Target: a sulfurtransferase from Bacillaceae (the sequence may be one domain of it). Residues are numbered sequentially along each chain shown.

Target sequence: MVFYILIAAIITFYSYQRYAPVLGVYKVNDYSVFEKEFILDLRDYQTTAKEPINNSINIPYAYLKRFYKEIPTNKLMIIATDSVEKNLAIRFLIKKKFKVTGYLIKVNLKN

Starting antibody, heavy and light variable domains: VH: QVQLVQSGAEVKKPGASVKVSCETSGYDLFLYAVSWVRQAPGHGLEWMGWIFPILGKTNYAQKLQGRVTMTTDTSTSTAYMELRSLRSDDTAVYYCARGLVSTFSPGYWGQGTLVTVSS VL: DIQMTQSPSSVSASVGDRVTITCRASQGYRYKLAWFQHKPGKAPKLLIYAGSFRFSGVPSRFSGSGSGTDFTLTISSLQPEDFATYYCQQAIFDGGTFGQGTRLEIK

A model of the two together, with the target as the first chain:
Amino acid sequence: MVFYILIAAIITFYSYQRYAPVLGVYKVNDYSVFEKEFILDLRDYQTTAKEPINNSINIPYAYLKRFYKEIPTNKLMIIATDSVEKNLAIRFLIKKKFKVTGYLIKVNLKN
Amino acid sequence: QVQLVQSGAEVKKPGASVKVSCETSGYDLFLYAVSWVRQAPGHGLEWMGWIFPILGKTNYAQKLQGRVTMTTDTSTSTAYMELRSLRSDDTAVYYCARGLVSTFSPGYWGQGTLVTVSS
Amino acid sequence: DIQMTQSPSSVSASVGDRVTITCRASQGYRYKLAWFQHKPGKAPKLLIYAGSFRFSGVPSRFSGSGSGTDFTLTISSLQPEDFATYYCQQAIFDGGTFGQGTRLEIK
């Protein structure tokens, strides 16, 4: 009984972190709306090399946990590759005391 | 502590090649771009190019296309820059530098390597 | 290619002076703009990255600002160790062009 409750709690926590939207952080359609915001691009380097968003800083999501201290300000919007990455990234950044004002989804380029 | 230590000064004749090494420590060479920058006497800083090991990609200044090759050996934590078909105006101090992850701005620099090209 | 033009080419100033150096880019990417200090016989030092943020260990008298294509480095109260040549750079994936430099000299 205790074993199954612990498994169910782990599955629920994992699903929430990945799939539940973060309240108060809204999708934007175009990064130009946030022209005065710091933009954090979470796409991989291969993608941003070919399709750069030059008015942004780039830390691929895989490296965010290691290198977030390079982000020079606490207030930013993000560019993420999908909703799962977006949810995980926003939760990480909020835990590290960043204010995430919005997000944009742009997929990585196909290899 | 991040450290970049370059190979010693070299004297070369026109038409020769030079390969400058940049031994890195205190970080994972694979994860960061390495830029190469030179300064000729009486001139400003000139960007030569960079190598980004995780991408397996290089990007060279147009002026140097066809003459420069940048490589890394992650097993020895060493970056290399080779400049071929040397000319007297290639006389300069050559620097390697590690970029920031977020902006590529070169934050940590080697001590420089003087390459003199004279007949 | 992005072209970077600094002004002035040189500045004569005294200790305690406020100095402003400008950098104009043919195409401006604020978050890719950096400022460097370079002294003869030493490696360049990164002062400012992402347009306005001081790199680790840089004194607070150094500040960067700007937007669009026009950027400035300001030294609020010049110290003896600040006499050097200063460079701006935009470091994007396709290139890392430096400005031609501004030499800051003792008056």

The structures here are computed models, and each effect on binding is likewise a computational call, based on how a structure prediction model judged the interface; nothing was measured.

## Round 1: heavy V101L / light R30G

When introduced into this binder, heavy V101L / light R30G is predicted to impair binding to the target. In the parent sequence, heavy Val101, in CDR-H3, makes backbone hydrogen bonds to target Tyr45 and Glu70, and its side chain packs against target Ile59 and Phe67. Light Arg30, in CDR-L1, only grazes target Asn55. With both substitutions the model no longer places the interface reliably, so there are no new contacts to compare. Leucine's extra bulk may suit the Val101 site poorly, but the pair is not separated. The parent sequence is unchanged.

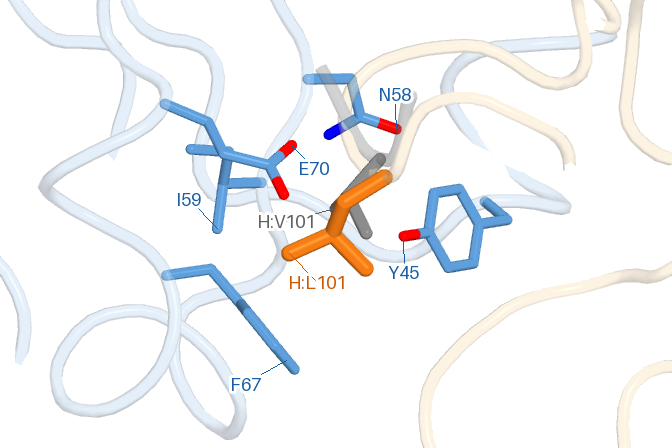
Close-up of heavy V101L, with the old side chain in gray, the new one in orange and target residues Tyr45, Asn58, Ile59, Phe67 and Glu70 in blue. In every panel, a dashed line is a polar contact in that particular model; only those that persist from model to model count as bonds in the text.

## Round 2: heavy S102L / light Y31D

It seems that heavy S102L / light Y31D, when placed in the parent sequence, is predicted to be inconsequential for binding. Heavy Ser102, in CDR-H3, hydrogen-bonds to target Asn58 and Glu70 and packs on Ile57 and Ile59. Leu102 keeps that packing and adds Pro72, but loses the hydrogen bonds. Light Tyr31, in CDR-L1, packs on target Phe38, Asn55 and Ser56; Asp31 keeps only Asn55 packing, while its side chain hydrogen-bonds to the backbone of Asn55 and Ser56. The pose also shifts, and heavy Leu31 leaves target Tyr63. Gains and losses plausibly cancel. The parent sequence stays.

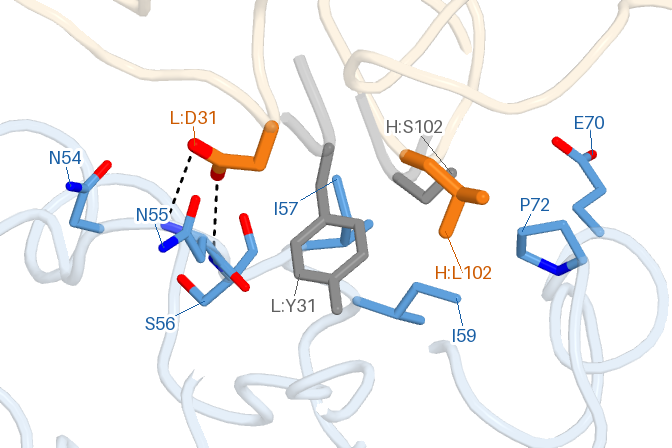
Close-up of heavy S102L and light Y31D, with target residues Asn54, Asn55, Ser56, Ile57, Ile59, Glu70 and Pro72.

## Round 3: heavy I54L

As a result of heavy I54L, predicted affinity increases. Residue 54 sits in CDR-H2 and packs on target Tyr63 both before and after. The other changes are mixed: heavy Leu100 now packs on target Glu70 and light Phe93 on Tyr45, while heavy Leu31 lets go of Tyr63 and Phe67, and heavy Val101 of Ile59. The two side chains are equally greasy and differ only in branching, so a slightly better fit is a reasonable guess, though the contacts do not prove it. The substitution is carried forward into the new parent sequence.

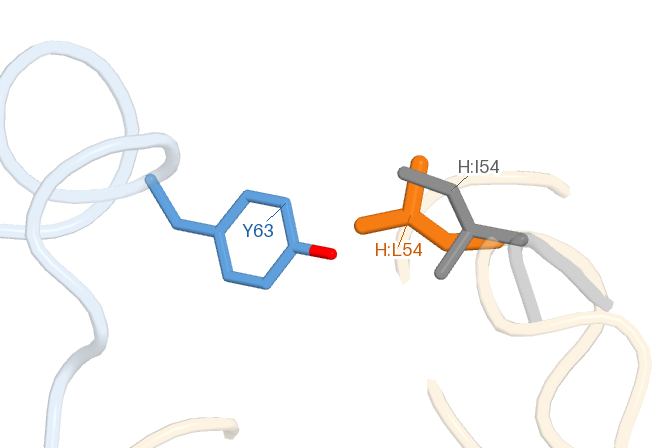
Close-up of heavy I54L beside target Tyr63, with the old binder laid onto the new pose.

## Round 4: light G28L

Our model suggests that light G28L does not affect recognition of the target. Light Gly28, in CDR-L1, comes only marginally close to target Asn54, and Leu28 makes no lasting contact at all. A larger hydrophobic side chain probably brings little when it finds no target surface to cover. The parent sequence remains as it was.

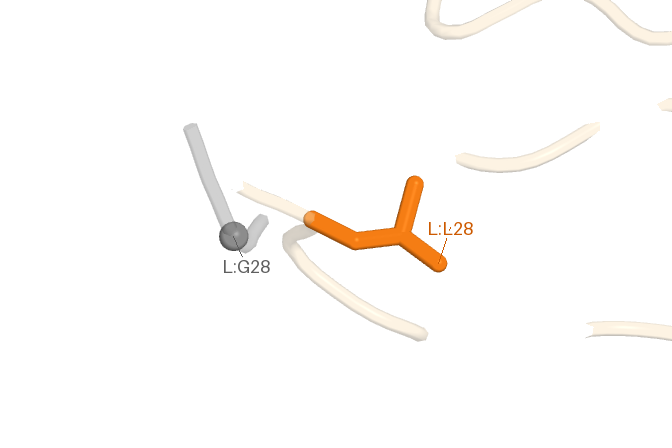
Close-up of light G28L, where no target residue is close enough to be drawn.

## Round 5: light Y29S

When introduced into this binder, light Y29S is predicted to have no effect on binding to the target. Light Tyr29, also in CDR-L1, packs on target Pro52 in the parent sequence; the much smaller Ser29 reaches nothing. Two neighbors loosen as well, with light Tyr31 leaving target Ile57 and light Tyr49 leaving Pro72. Since all this costs nothing in the prediction, the aromatic contact with Pro52 probably contributes little. The parent sequence is kept.

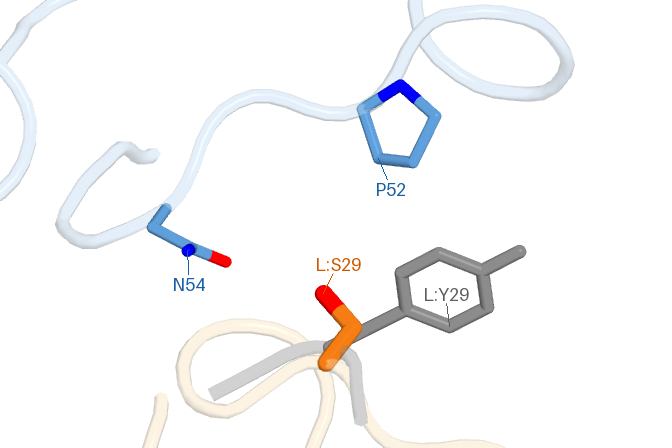
Close-up of light Y29S, with target residues Pro52 and Asn54.

## Round 6: heavy Y32I/F104V / light Y49T/F53V

It seems that heavy Y32I/F104V / light Y49T/F53V, when placed in the parent sequence, is predicted to be unfavorable to binding. Heavy Ile32, in CDR-H1, still packs on target Phe67, as Tyr32 does. Heavy Val104, in CDR-H3, loses Phe104's packing on Tyr45. Light Tyr49, a framework residue, hydrogen-bonds through its side chain to the backbone of target Glu70 and packs on Pro72; Thr49 merely brushes Pro72. Light Val53, in CDR-L2, keeps Pro72 but drops Phe53's contacts with Phe38 and Thr73.

Elsewhere, heavy Arg98 gains a salt bridge with target Glu70, while heavy Ser102 loses its hydrogen bonds to that residue. Replacing aromatic rings with smaller side chains likely leaves target surface uncovered, but no single substitution can be blamed. The parent sequence stands.

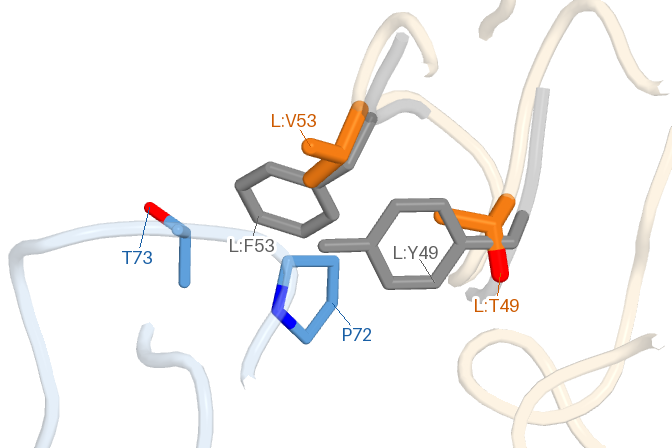
Close-up of light F53V and Y49T near target residues Pro72 and Thr73, with the old binder laid onto the new pose.

## Round 7: light Y29I/Y49V

As a result of light Y29I/Y49V, predicted affinity decreases. Ile29 loses Tyr29's packing on target Pro52, and Val49 loses both the hydrogen bond to the backbone of Glu70 and the packing on Pro72. New contacts appear nearby, including light Arg30 on target Pro52 and heavy Leu31 on Phe67, without rescuing the prediction. Because removing the tyrosine at light 29 was neutral in Y29S, suspicion falls on position 49, where valine cannot hydrogen-bond through its side chain. Isoleucine is not serine, however, so this remains an inference. The parent sequence does not change.

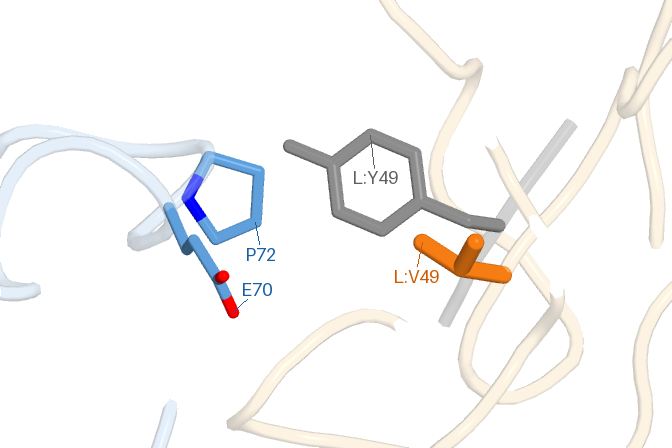
Close-up of light Y49V, with target residues Glu70 and Pro72.

## Round 8: light Y31S

Our model suggests that light Y31S does not affect recognition of the target. Light Tyr31 packs on target Phe38, Asn55, Ser56 and Ile57, whereas the small Ser31 keeps only Ser56. Light Tyr49 also leaves target Pro72, and light Phe93 leaves Ala49. The contacts do not explain why so much lost packing carries no predicted cost; they do suggest that tyrosine is not essential here. The parent sequence is retained.

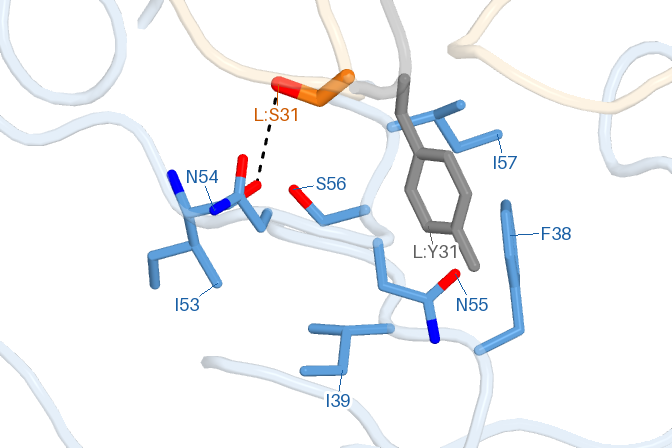
Close-up of light Y31S, with target residues Phe38, Ile39, Ile53, Asn54, Asn55, Ser56 and Ile57.

## Round 9: light F93Y

When introduced into this binder, light F93Y is predicted to improve binding to the target. Light Phe93, in CDR-L3, packs on target Tyr45, Gln46 and Ala49. Tyr93 keeps all three contacts and adds a hydrogen bond to Gln46. Elsewhere, light Arg30 gains a backbone-to-backbone hydrogen bond with target Asn54. The likely reason is simple: tyrosine retains the aromatic ring and adds a polar group beside a polar target residue. This substitution joins the parent sequence.

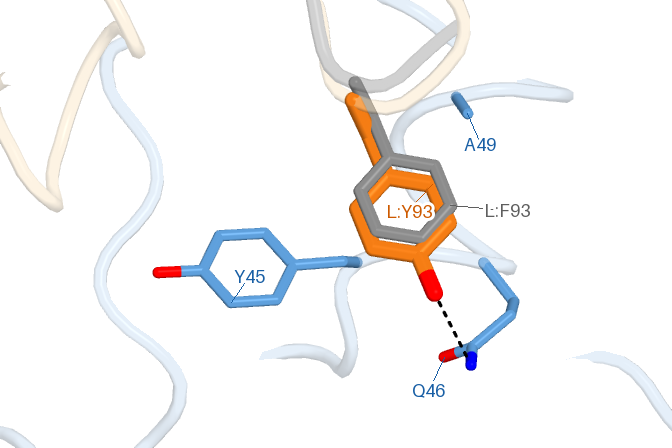
Close-up of light F93Y, with target residues Tyr45, Gln46 and Ala49.

## Round 10: light K32Y

It seems that light K32Y, when placed in the parent sequence, is predicted to be strongly unfavorable to binding. Light Lys32, in CDR-L1, makes only faint contact with target Ser56, Ile57 and Asn58, and Tyr32 makes none that lasts. Around it, heavy Leu55 leaves target Tyr63, light Arg30 loses its bond with Asn54, and light Tyr49 exchanges packing on Pro72 for a hydrogen bond to the backbone of Glu70. Losing a flexible, charged side chain for a bulky ring may disturb this loop, but the contacts alone do not account for so large a drop. The parent sequence stays.

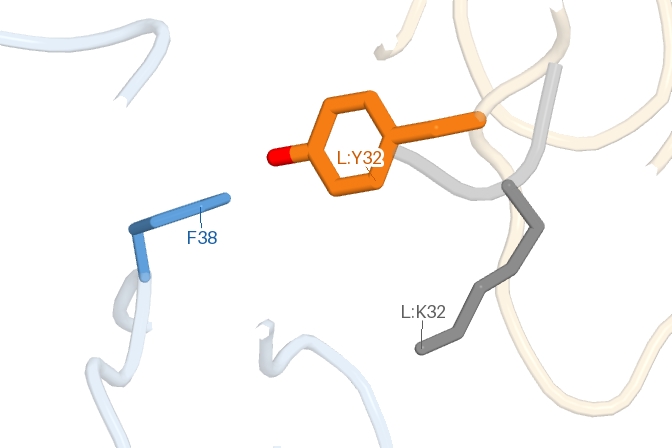
Close-up of light K32Y near target Phe38, with the old binder laid onto the new pose.

## Round 11: heavy F52Y/L54N / light R30H/Y31H

As a result of heavy F52Y/L54N / light R30H/Y31H, predicted affinity decreases. Heavy Tyr52, in CDR-H2, keeps Phe52's packing on target Tyr45. Heavy Asn54 replaces Leu54's packing on Tyr63 with a hydrogen bond. Light His30 loses the backbone bond with target Asn54, and light His31 gives up Tyr31's broad packing for slight touches on Pro52 and Asn54. Heavy Leu55 also leaves Tyr63. Reduced hydrophobic and aromatic packing probably contributes, though the four substitutions are not separated. The parent sequence is unchanged.

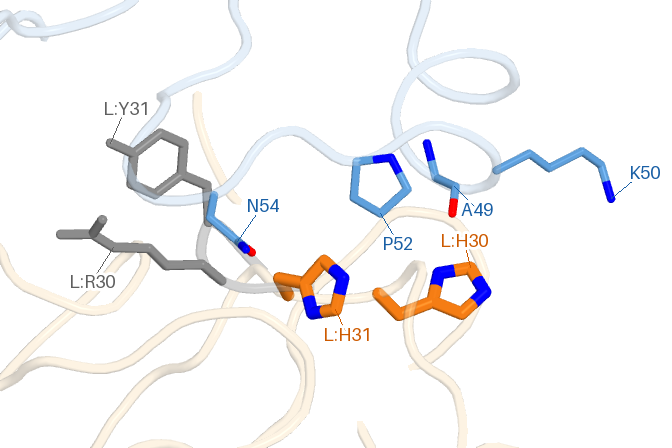
Close-up of light Y31H and R30H near target residues Ala49, Lys50, Pro52 and Asn54, with the old binder laid onto the new pose.

## Round 12: light Y29W/Y93A

Our model suggests that light Y29W/Y93A hinders recognition of the target. Light Ala93 loses everything Tyr93 provides: packing on target Tyr45, Gln46 and Ala49, and the hydrogen bond to Gln46. Light Trp29, despite its size, gives up packing on Pro52 and barely meets Asn54. Light Arg30's backbone bond with Asn54 disappears too. Alanine has neither ring nor polar group, so position 93 is the likelier source of the loss, but the pair leaves this open. The parent sequence remains.

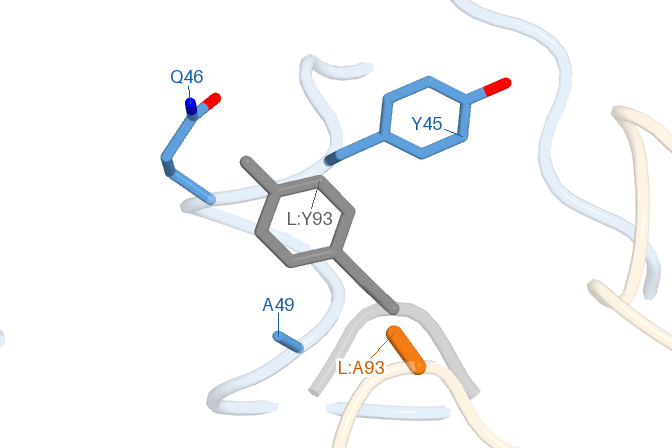
Close-up of light Y93A, with target residues Tyr45, Gln46 and Ala49.

## Round 13: light Y31R/F55W

When introduced into this binder, light Y31R/F55W is predicted to improve binding to the target. Light Arg31 keeps packing on target Phe38, Asn55 and Ser56, loses Ile57, and gains a hydrogen bond to Asn55. Residue 55, in CDR-L2, has no steady target contact as either phenylalanine or tryptophan. Light Arg30 again loses its backbone bond with Asn54. Arginine's long, polar side chain plausibly suits this polar stretch of target, although the two substitutions arrive together. Both enter the new parent sequence.

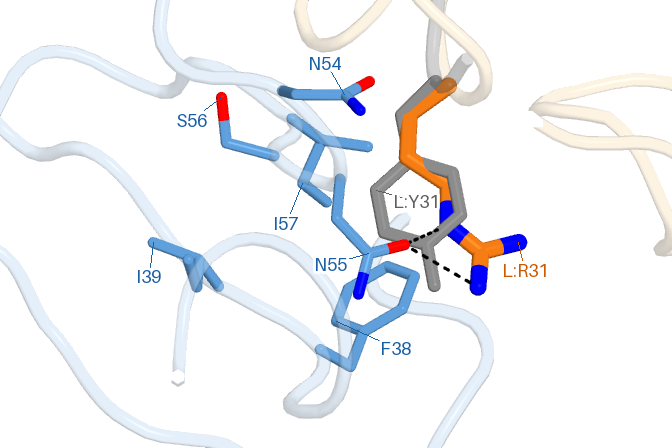
Close-up of light Y31R, with target residues Phe38, Ile39, Asn54, Asn55, Ser56 and Ile57.

## Round 14: heavy F30T / light F53Y

It seems that heavy F30T / light F53Y, when placed in the parent sequence, is predicted to be inconsequential for binding. Heavy residue 30, in CDR-H1, has no steady target contact before or after. Light Tyr53 keeps Phe53's packing on target Phe38 and Pro72 and adds Thr73. Since the aromatic ring is preserved, a small effect is unsurprising. The parent sequence is kept.

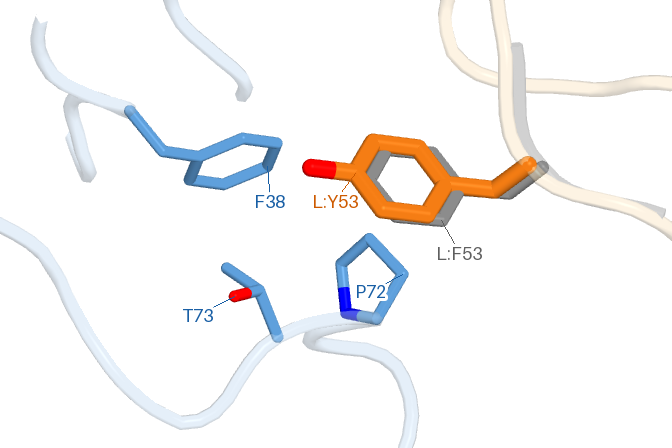
Close-up of light F53Y in the pairing with heavy F30T, with target residues Phe38, Pro72 and Thr73.

## Round 15: light K32Y/F53Y

As a result of light K32Y/F53Y, predicted affinity decreases. Light Lys32 lightly touches target Ser56 and Asn58; Tyr32 turns up near Thr48 and Pro52 instead, equally lightly. Light Tyr53 packs on Phe38 and Pro72 just as Phe53 does. K32Y alone was strongly unfavorable in an earlier parent sequence, so it is the probable cause here, perhaps through loss of the positive charge. The parent sequence stays in place.

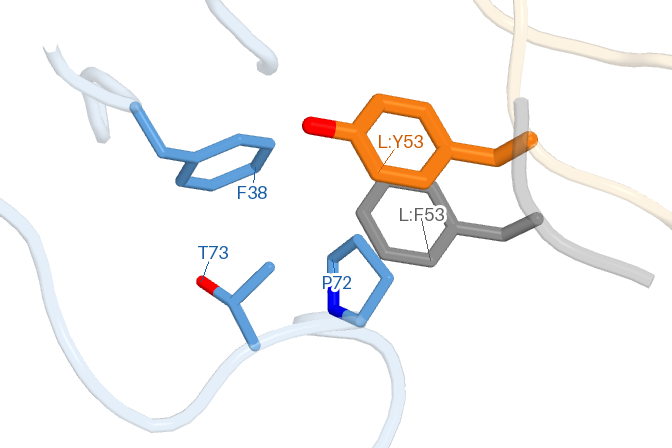
Close-up of light F53Y in the pairing with light K32Y, with target residues Phe38, Pro72 and Thr73.

## Round 16: light F53Y

Our model suggests that light F53Y, now on its own, does not affect recognition of the target. Tyr53 again holds target Phe38 and Pro72 and adds Thr73, while heavy Leu31 loses its packing on Phe67. The two aromatic side chains appear interchangeable at this position, probably because the ring does most of the work. The parent sequence is unchanged.

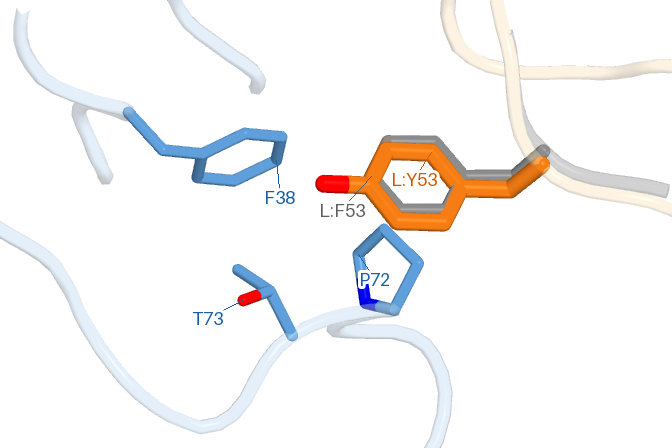
Close-up of light F53Y as a single substitution, with target residues Phe38, Pro72 and Thr73.

## Round 17: heavy L31D/L55E / light F53Y/I92M

When introduced into this binder, heavy L31D/L55E / light F53Y/I92M is predicted to improve binding to the target. Heavy Asp31, in CDR-H1, forms a salt bridge with target Arg66 and keeps packing on Phe67. Heavy Glu55, in CDR-H2, still packs on Tyr45 and adds packing and a hydrogen bond to Tyr63. Light Tyr53 adds Thr73, and light residue 92, in CDR-L3, has no steady contact either way. Light Lys32 now hydrogen-bonds through its side chain to the backbone of Ser56, and light Arg30 regains its backbone bond with Asn54.

F53Y alone was neutral, so the opposite charges of Asp31 and Arg66 are a more plausible source of the gain, though not an isolated one. All four substitutions enter the parent sequence.

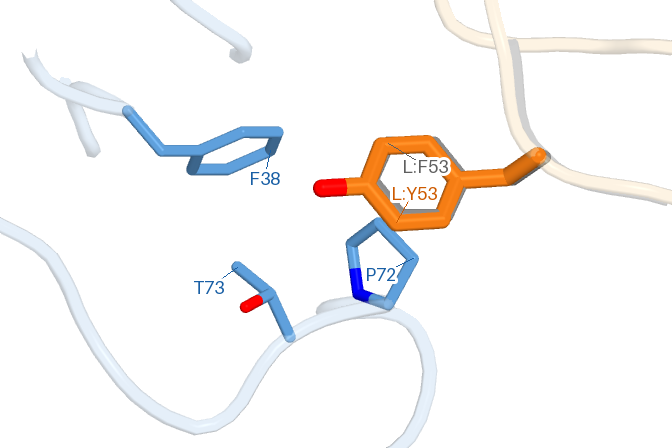
Close-up of light F53Y in the four-substitution set, with target residues Phe38, Pro72 and Thr73.

## Round 18: heavy D31Y/S102L/F104W / light Y53R

It seems that heavy D31Y/S102L/F104W / light Y53R, when placed in the parent sequence, is predicted to be strongly unfavorable to binding. Heavy Tyr31 exchanges the salt bridge with target Arg66 for a hydrogen bond and packing. Heavy Leu102 keeps its packing and the backbone bond with Asn58 but loses both hydrogen bonds to Glu70. Heavy Trp104 still packs on Tyr45, and light Arg53 drops only Thr73. Heavy Leu54 also leaves Phe67, and heavy Leu100 leaves Glu70. Lost charge pairing and polar contacts may explain part of the drop, but the set cannot be untangled. The parent sequence stays.

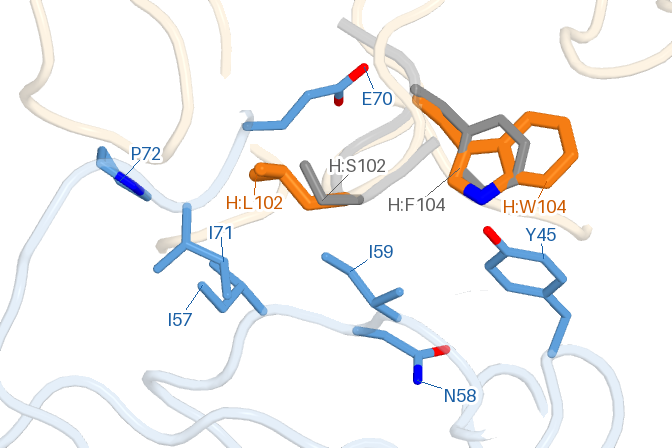
Close-up of heavy S102L and F104W, with target residues Tyr45, Ile57, Asn58, Ile59, Glu70, Ile71 and Pro72.

## The final design

The overall best is the parent sequence formed in round 17. It carries heavy L31D, I54L and L55E with light Y31R, F53Y, F55W, I92M and F93Y, and is predicted to bind far better than the starting antibody.

Final sequence: VH: QVQLVQSGAEVKKPGASVKVSCETSGYDLFDYAVSWVRQAPGHGLEWMGWIFPLEGKTNYAQKLQGRVTMTTDTSTSTAYMELRSLRSDDTAVYYCARGLVSTFSPGYWGQGTLVTVSS VL: DIQMTQSPSSVSASVGDRVTITCRASQGYRRKLAWFQHKPGKAPKLLIYAGSYRWSGVPSRFSGSGSGTDFTLTISSLQPEDFATYYCQQAMYDGGTFGQGTRLEIK

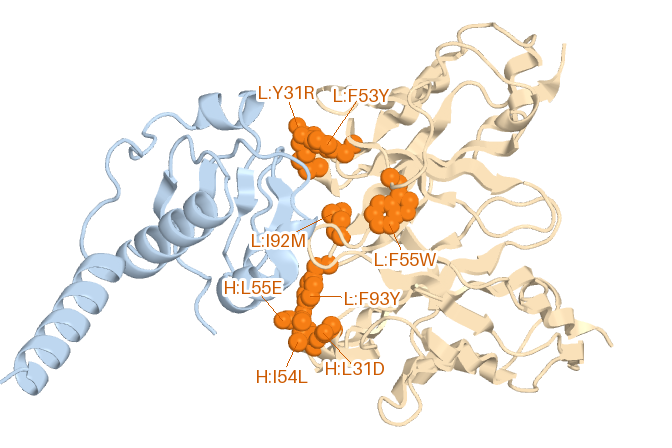
The whole final complex, with the target in pale blue, the binder in pale orange and the side chains that differ from the start as orange spheres.

## What this target wants from a binder

The predictions favor a heavy chain that combines greasy packing with well-placed charge. At heavy 54, leucine against target Tyr63 is favored over isoleucine, a result seen in isolation. Acidic side chains at heavy 31 and 55, near target Arg66 and Tyr63, belong to a favorable set, but their separate shares are unknown. In CDR-H3, Val101 and Ser102 supply hydrogen bonds to the target and are sensible to keep, though S102L was neutral in one combination and part of a large loss in another.

On the light chain, tyrosine at 93 is the clearest preference: it packs on target Tyr45, Gln46 and Ala49 and hydrogen-bonds to Gln46. Lys32 should stay, since tyrosine there was strongly unfavorable alone and unfavorable in a pair. An aromatic residue suits position 53, with phenylalanine and tyrosine equivalent. Tyr49 looks worth keeping, as both sets that replaced it lost predicted affinity. Position 31 is tolerant; arginine appears in a favorable pair, while serine alone was neutral.

What to avoid is shrinking the aromatic side chains that cover the target, particularly several at once. Light 28 and 29 offer little leverage: leucine at 28 and serine at 29 each changed nothing in the prediction.